The target was an HPt domain-containing protein from unclassified Alphaproteobacteria, possibly a single domain of it.

Target sequence: MQVRVSLGVFAMITASQVAEVELHEPAQEDEPAIFDLAHLRRYTLDDLPLQREILELFRVQVLDSVAKLRASCDDRSAWAMAAHTLKGSARCVGAFRLGRAAERAERNSETAEARARSAGRVAEAAVVTLAHLG

Starting nanobody, numbered sequentially along the chain: QVQLQESGGGLVQAGGSLRLSCKASGISFSLFLTTWYRQAPGKERELVALINMYGKTKTVDSVKGRFTISRDNVQNTVYLEMNNLKPEDTAVYYCNADGAFTGDEYWGQGTQVTVSS

Here is the predicted structure of the unmutated complex.
């Protein structure tokens, strides 16, 4: 995985997290689209400057949330908050694949090991999503 | 439970003004796309104005410059300010809230606006 942004959070997204994704939930034919532009256009009322502003804030939020998930594997409360925030932010802008990954992370949070694996899957989905947005 | 309560309708002379209110309980309008629709007898329901979660608004051309949608997050109320009313504005006006995060949709019961010549 190539870190394209100089923010420190992308350095935490590495190829090693990709291997753990396949152990729990392999890719399926009904996986959500990476991004639903129609959703974003609907809720921004086709306002292009607003869309750009929202997507920039979303990029920052994704990086922050991934960092918090990785730092909070031993702290269920902090984990749950980060996963919940990322899920909401992703659904709001139409990033439904990342939203699905965040939802699964929130649901599969019983043990520190499950949280660590989910953090890898979320980071992988985040890389794909941010690359899609450019 | 979620409720949307419209108020402010009534009978008004052409050229007059009304302000409709839609007060919500059980949801926060700041998290919803809120739309005023209207339906005249024998016609299909039509969109009039929208306000999104970010405060951006749109109005349809037929009421542009005469109707203004706004939101008060403290009172959890969305307004439709209607000026220079015309007989063709006569309709039942409905408040609709559409949740971007959840996909839930809610409707009010409607409020009658009647504009006489």
């Amino acid at each position: 995985m190539q870190v394209r942004v100089s923010l420190g959070v992308f350095a935490m997204i590495t190829a090693s997290q990709v291997a753990e994704v396949e152990l729990h939930e392999p890719a399926q034919e009904d996986e959500p689209a990476i991004f639903d532009l129609a959703h974003l256009r609907r809720y921004t009322l086709d306002d292009l400057p607003l869309q750009r502003e929202i997507l920039e804030l979303f990029r920052v939020q994704v990086l922050d949330s991934v960092a918090k998930l990785r730092a909070s594997c031993d702290d269920r409360s902090a984990w749950a908050m980060a996963a919940h925030t990322l899920k909401g932010s992703a659904r709001c802008v139409g990033a439904f694949r990342l939203g699905r990954a965040a939802e699964r992370a929130e649901r599969n949070s019983e043990t520190a090991e499950a949280r660590a694996r989910s953090a890898g899957r979320v980071a992988e989905a985040a890389v794909v999503t941010l690359a899609h947005l450019g | 439970q979620v409720q949307l309560q419209e108020s402010g309708g009534g009978l008004v002379q052409a050229g007059g003004s009304l302000r409709l209110s839609c007060k919500a309980s059980g949801i926060s309008f700041s998290l919803f796309l809120t739309t005023w629709y209207r339906q005249a007898p024998g016609k299909e329901r039509e969109l009039v104005a929208l306000i999104n979660m970010y405060g951006k608004t749109k109005t349809v051309d037929s009421v542009k410059g005469r109707f203004t949608i706004s939101r008060d997050n403290v009172q959890n109320t969305v307004y439709l300010e209607m000026n220079n009313l015309k007989p063709e504005d006569t309709a039942v006006y409905y408040c609709n809230a559409d949740g971007a995060f959840t996909g839930d949709e809610y409707w009010g019961q409607g409020t009658q606006v009647t504009v006489s010549s």

All structures and binding effects described here were computed, and none was measured.

## Variant 1: N52K

N52K replaced an asparagine in the binder's CDR2 that hydrogen-bonded to the backbone of target Tyr43 and lay against target Leu45. Predicted affinity fell relative to the starting design, the first baseline. No reliable pose emerged, but the longer, charged lysine probably could not reproduce that close hydrogen bond.

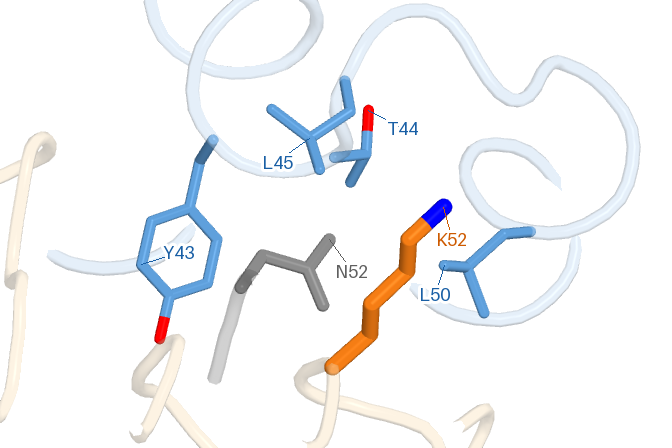
N52K near target Tyr43 and Leu45, with the old side chain in gray, the new one in orange and target residues in blue. The close-ups each come from a single predicted structure, whose polar contacts are dashed; the description keeps to bonds found in a majority of the models.

## Variant 2: K56R

Binder Lys56, in CDR2, formed a salt bridge with target Asp47 and touched Leu50. With K56R, predicted affinity was essentially unchanged, and the baseline stayed. The new contacts were uncertain, although arginine preserves both the positive charge and the long reach of lysine.

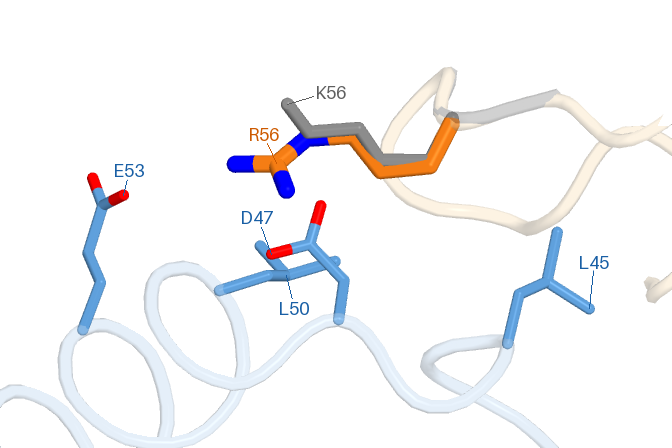
K56R with target Asp47 and Leu50.

## Variant 3: N52L

N52L put a similarly sized, nonpolar side chain in place of the asparagine bonded to the target's Tyr43 backbone. The replacement was expected to reduce affinity and was dropped. Its pose was unresolved, but leucine's side chain cannot hydrogen-bond. Together with the lysine result, this suggested a need for a short polar group.

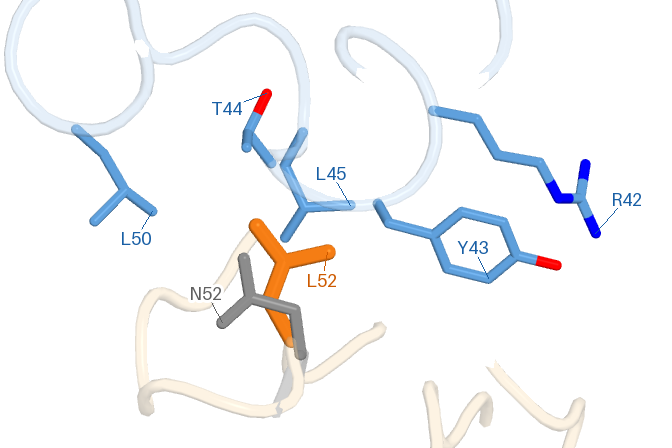
N52L with target Tyr43, Thr44 and Leu45.

## Variant 4: F101Y

F101Y added a hydroxyl to a CDR3 ring that rested on the target's helical residues Gly88 and Cys92. By the model, this variant was less likely to bind, and it was set aside. It could not be placed with confidence; the hydroxyl may have crowded the surface or been buried without a partner.

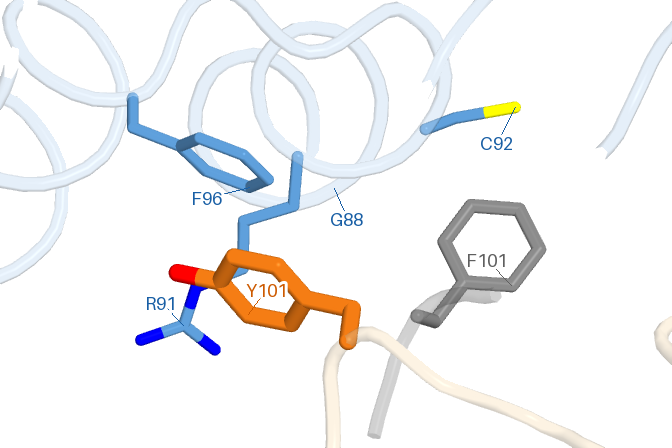
F101Y with target Gly88, Arg91 and Cys92.

## Variant 5: N52K/Y54L/D98N

N52K/Y54L/D98N altered three binder contacts. Asn52 bonded to the target's Tyr43 backbone, Tyr54 lay against target Leu50 and Ile54, and Asp98 in CDR3 formed a salt bridge with target Arg42 and a hydrogen bond with Tyr43. Predicted affinity fell, leaving the baseline in place. No dependable pose was found. N52K had already been unfavorable alone, so the cost of losing the ring or the negative charge could not be judged.

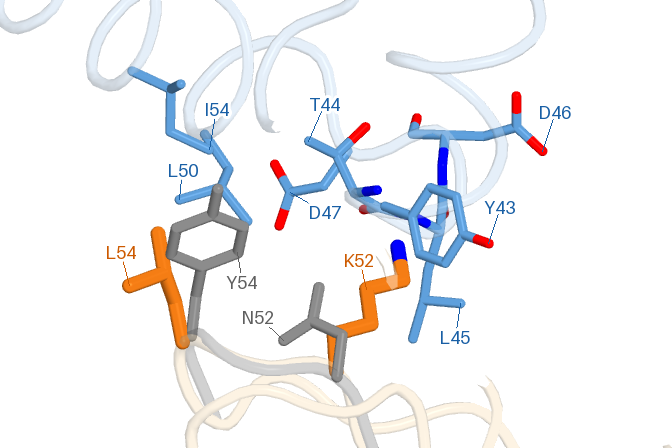
Y54L and N52K with target Tyr43, Leu45, Leu50 and Ile54.

## Variant 6: K56R/A100P/F101I

K56R/A100P/F101I combined the earlier arginine replacement with two in CDR3. Binder Lys56 had paired with target Asp47, Ala100 had touched Tyr43, and Phe101 had covered Gly88 and Cys92. Predicted affinity rose sharply, and this variant became the baseline.

Binder Arg56 kept the salt bridge and the contact with target Leu50. Pro100 reached both Tyr43 and Cys92, while Ile101 also met Cys92. Proline restricts the backbone and may have steadied the loop, with isoleucine fitting beside it. Since K56R alone had made little difference, the CDR3 pair was the likelier source of the gain, although neither replacement was isolated.

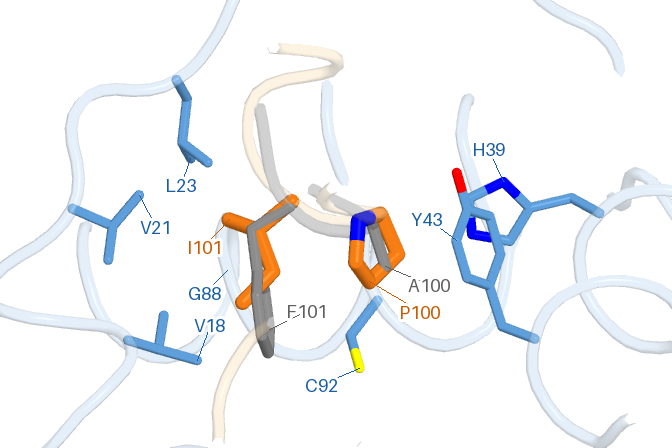
F101I and A100P with target His39, Tyr43, Gly88 and Cys92.

## Variant 7: R56G

R56G removed the binder side chain that paired with target Asp47 and leaned on Leu50. The variant was far less likely to bind, by the model, and was discarded. Its geometry was uncertain, but glycine offers neither the charge nor the hydrocarbon stem that lysine and arginine share, and it may also have loosened CDR2.

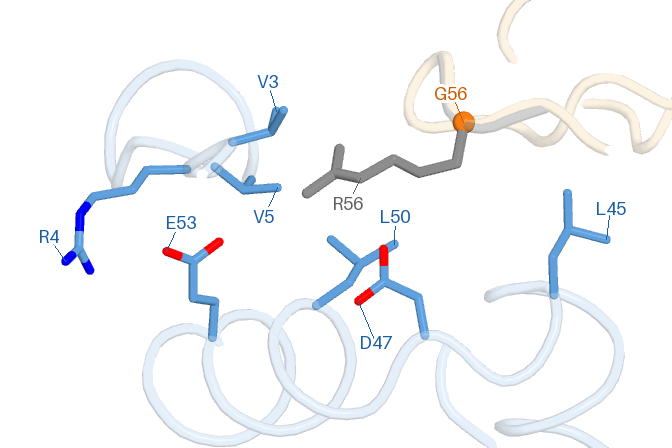
R56G with target Val3, Asp47 and Leu50.

## Variant 8: L33Y

Binder Leu33, in CDR1, sat against target Arg42 and Tyr43 in the baseline. L33Y was expected to reduce affinity greatly and was not kept. The model gave no trustworthy arrangement; a rigid aromatic ring may have been too large where several binder residues already converged on Tyr43.

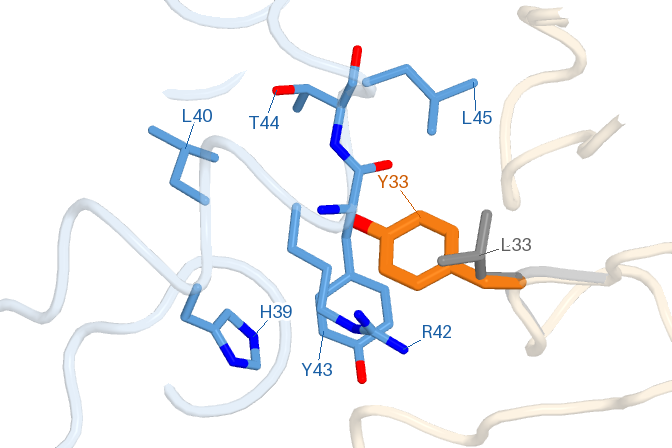
L33Y with target Arg42, Tyr43 and Leu45.

## Variant 9: Y54L

Y54L, now tested alone, replaced the CDR2 tyrosine that spanned target Ile13, Leu50 and Ile54. Predicted affinity fell steeply, so tyrosine stayed. The contacts of leucine could not be established. Although hydrophobic, it probably lacked the reach and flat face needed to cover this patch.

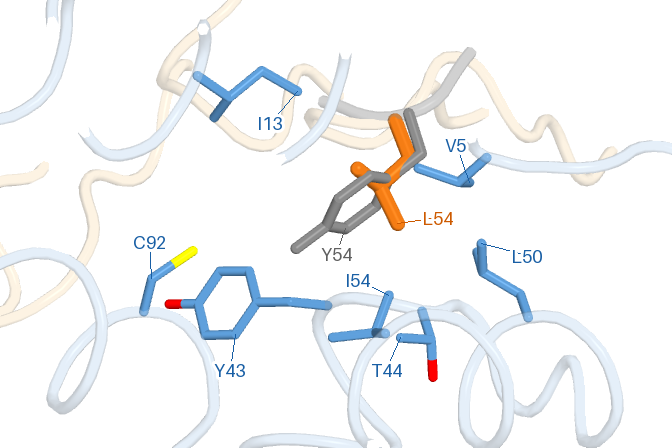
Y54L with target Ile13, Leu50 and Ile54.

## Variant 10: D98I

D98I exchanged the binder carboxylate that engaged target Arg42 and Tyr43 for a branched hydrocarbon. A large loss of predicted affinity followed, and the baseline was retained. No pose was convincing, but isoleucine can form neither the salt bridge nor the hydrogen bond, which likely left both target groups without their partner.

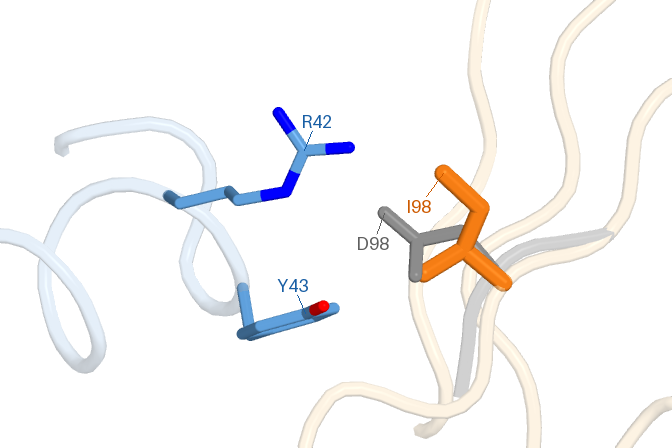
D98I with target Arg42 and Tyr43.

## Variant 11: P100M

P100M placed a long, flexible side chain where the binder's proline touched target Tyr43 and Cys92. By the model, binding became much less likely, and proline was kept. The pose was ill defined. Methionine may have overfilled the site while releasing the constraint on the loop.

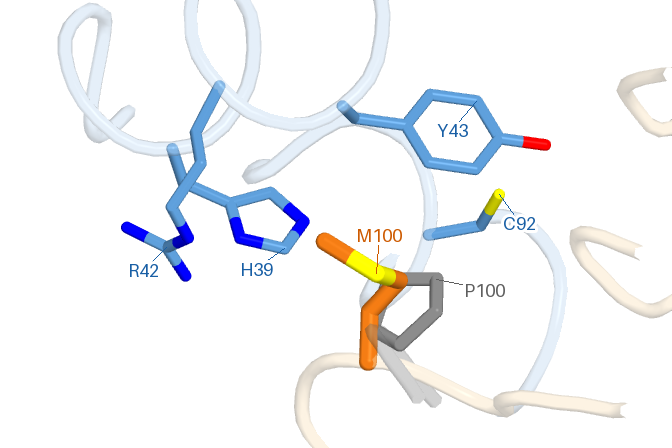
P100M with target His39, Tyr43 and Cys92.

## Variant 12: L33I/T57N/T102I

L33I/T57N/T102I changed one residue in each CDR. Binder Leu33 contacted target Arg42 and Tyr43, whereas Thr57 only grazed Leu45 and Thr102 only brushed Val21 and Leu23. Predicted affinity dropped markedly, and none of the three was carried forward. The complex could not be modelled reliably. Moving the branch point at position 33 might have disturbed its packing, but the effects were inseparable.

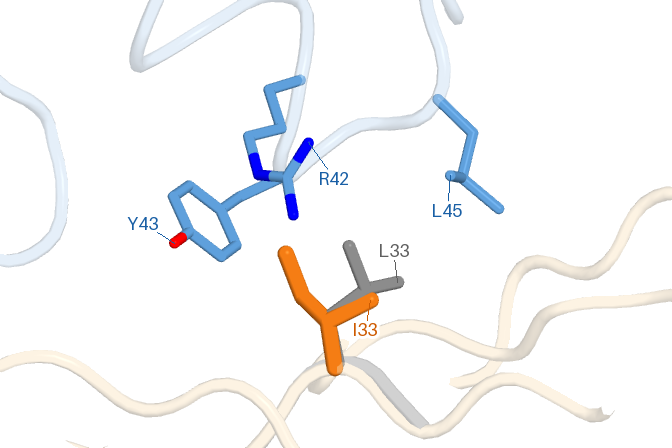
L33I with target Arg42, Tyr43 and Leu45.

## Variant 13: P100V

P100V substituted a residue of similar size for the proline lying against target Tyr43 and Cys92. The replacement was expected to reduce affinity substantially and was rejected. With no secure pose, the cause remained an inference: size and hydrophobicity apparently did not suffice without proline's ring and backbone constraint.

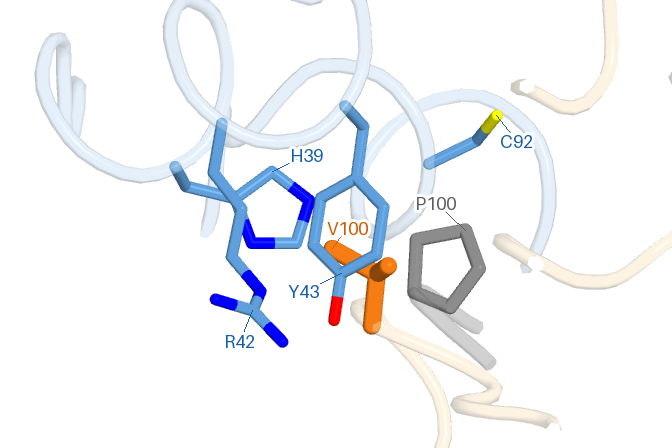
P100V with target His39, Tyr43 and Cys92.

## Variant 14: E105K

E105K reversed the charge of a CDR3 residue that had no persistent contact with the target. Predicted affinity rose, and the variant became the baseline. Binder Lys105 lay near target Arg42, a pairing of like charges that would ordinarily be unfavorable, so the contacts did not explain the gain.

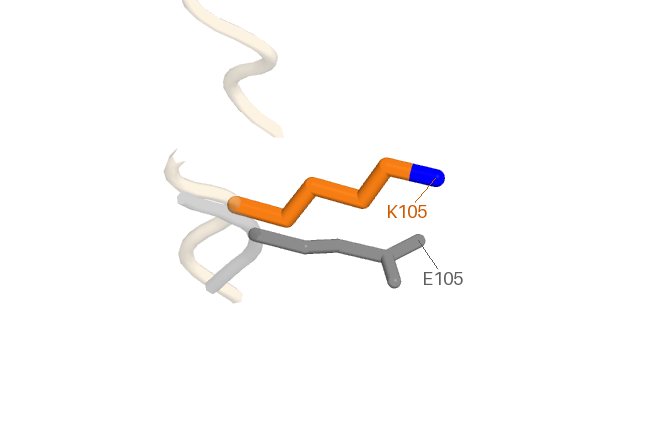
E105K, with no target residue close enough to be drawn.

## Variant 15: P100K

P100K introduced a positive charge at the binder position contacting target Tyr43 and Cys92. This variant was much less likely to bind, by the model, and the baseline stood. Its placement was unclear. Like methionine and valine, lysine lacked the ring that probably shaped the loop, and its charge may also have been unwelcome near target Arg42.

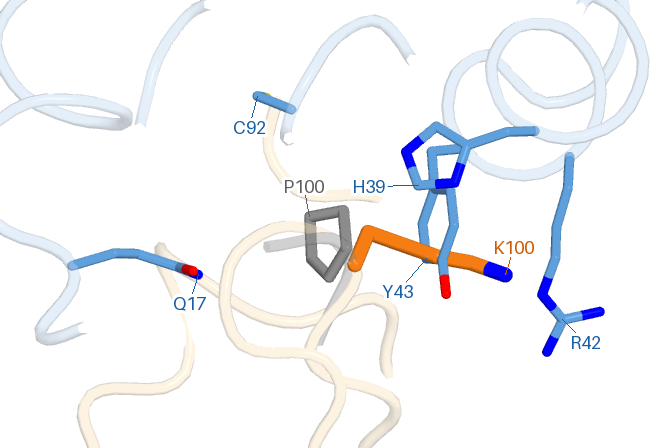
P100K with target Arg42, Tyr43 and Cys92.

## Variant 16: Y54F/P100A/I101F

Y54F/P100A/I101F removed a hydroxyl in CDR2 and restored two original CDR3 residues. In the baseline, binder Tyr54 touched target Val5, Ile13, Leu50 and Ile54. Pro100 touched Tyr43 and Cys92, and Ile101 reached Thr14, Gln17, Gly88, Arg91 and Cys92. Predicted affinity fell sharply, and the variant was dropped.

Each position kept only part of its contacts: binder Phe54 lost target Ile13, Ala100 lost Cys92, and Phe101 lost Gly88 and Arg91. This was consistent with a better fit for the proline and isoleucine pair, although Y54F may have shared in the loss.

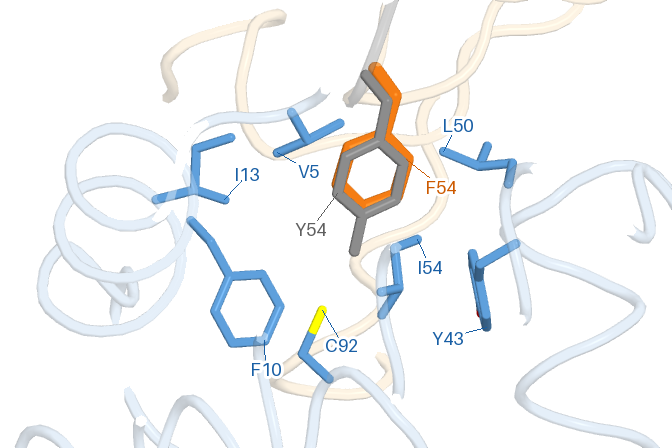
Y54F with target Val5, Ile13, Leu50 and Ile54.

## The resulting design

The best design overall was variant 14, carrying K56R/A100P/F101I/E105K. Its predicted affinity was far above that of the starting nanobody, and its interface was modelled with moderate confidence.

Final sequence: QVQLQESGGGLVQAGGSLRLSCKASGISFSLFLTTWYRQAPGKERELVALINMYGRTKTVDSVKGRFTISRDNVQNTVYLEMNNLKPEDTAVYYCNADGPITGDKYWGQGTQVTVSS

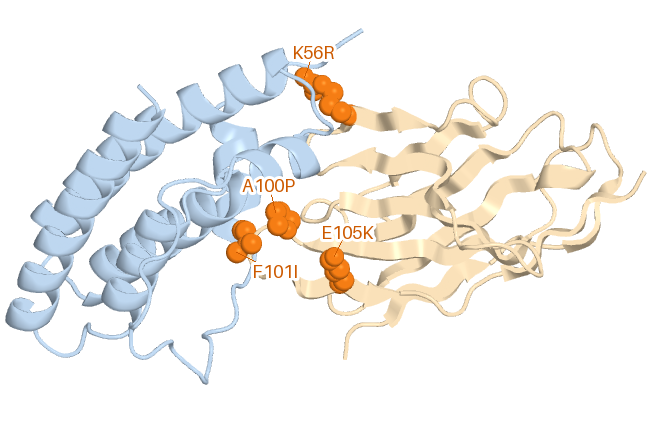
The final complex, with the target in pale blue, the binder in pale orange and the side chains that differ from the start as orange spheres.

## What the predictions favored

The predictions favored a binder that surrounded target Tyr43. That called for a short polar residue, Asn52, to bond to its backbone, and an acidic one, Asp98, to engage both Tyr43 and Arg42. Binder Leu33, Met53 and Pro100 supplied the nonpolar packing around it.

On the neighboring surfaces, the model preferred a large aromatic residue, Tyr54, over the patch around target Leu50, and a long basic residue at binder position 56 opposite Asp47. In the final design, Arg56 also bonded to the backbone of target Val3. Near target Cys92, proline at binder position 100 paired with isoleucine at 101 fared best. Lys105 was favored for no evident structural reason. Binder Leu50 and Lys58 contacted target Leu45, and Leu31 met Ile13 and Ser16, but these positions were never varied.

The predictions argued against lysine or leucine at binder position 52, hydrocarbon in place of the acid at 98, and stripping away the ring at 54 or the side chain at 56. They also disfavored tyrosine at 33 or 101, and every replacement tried for Pro100.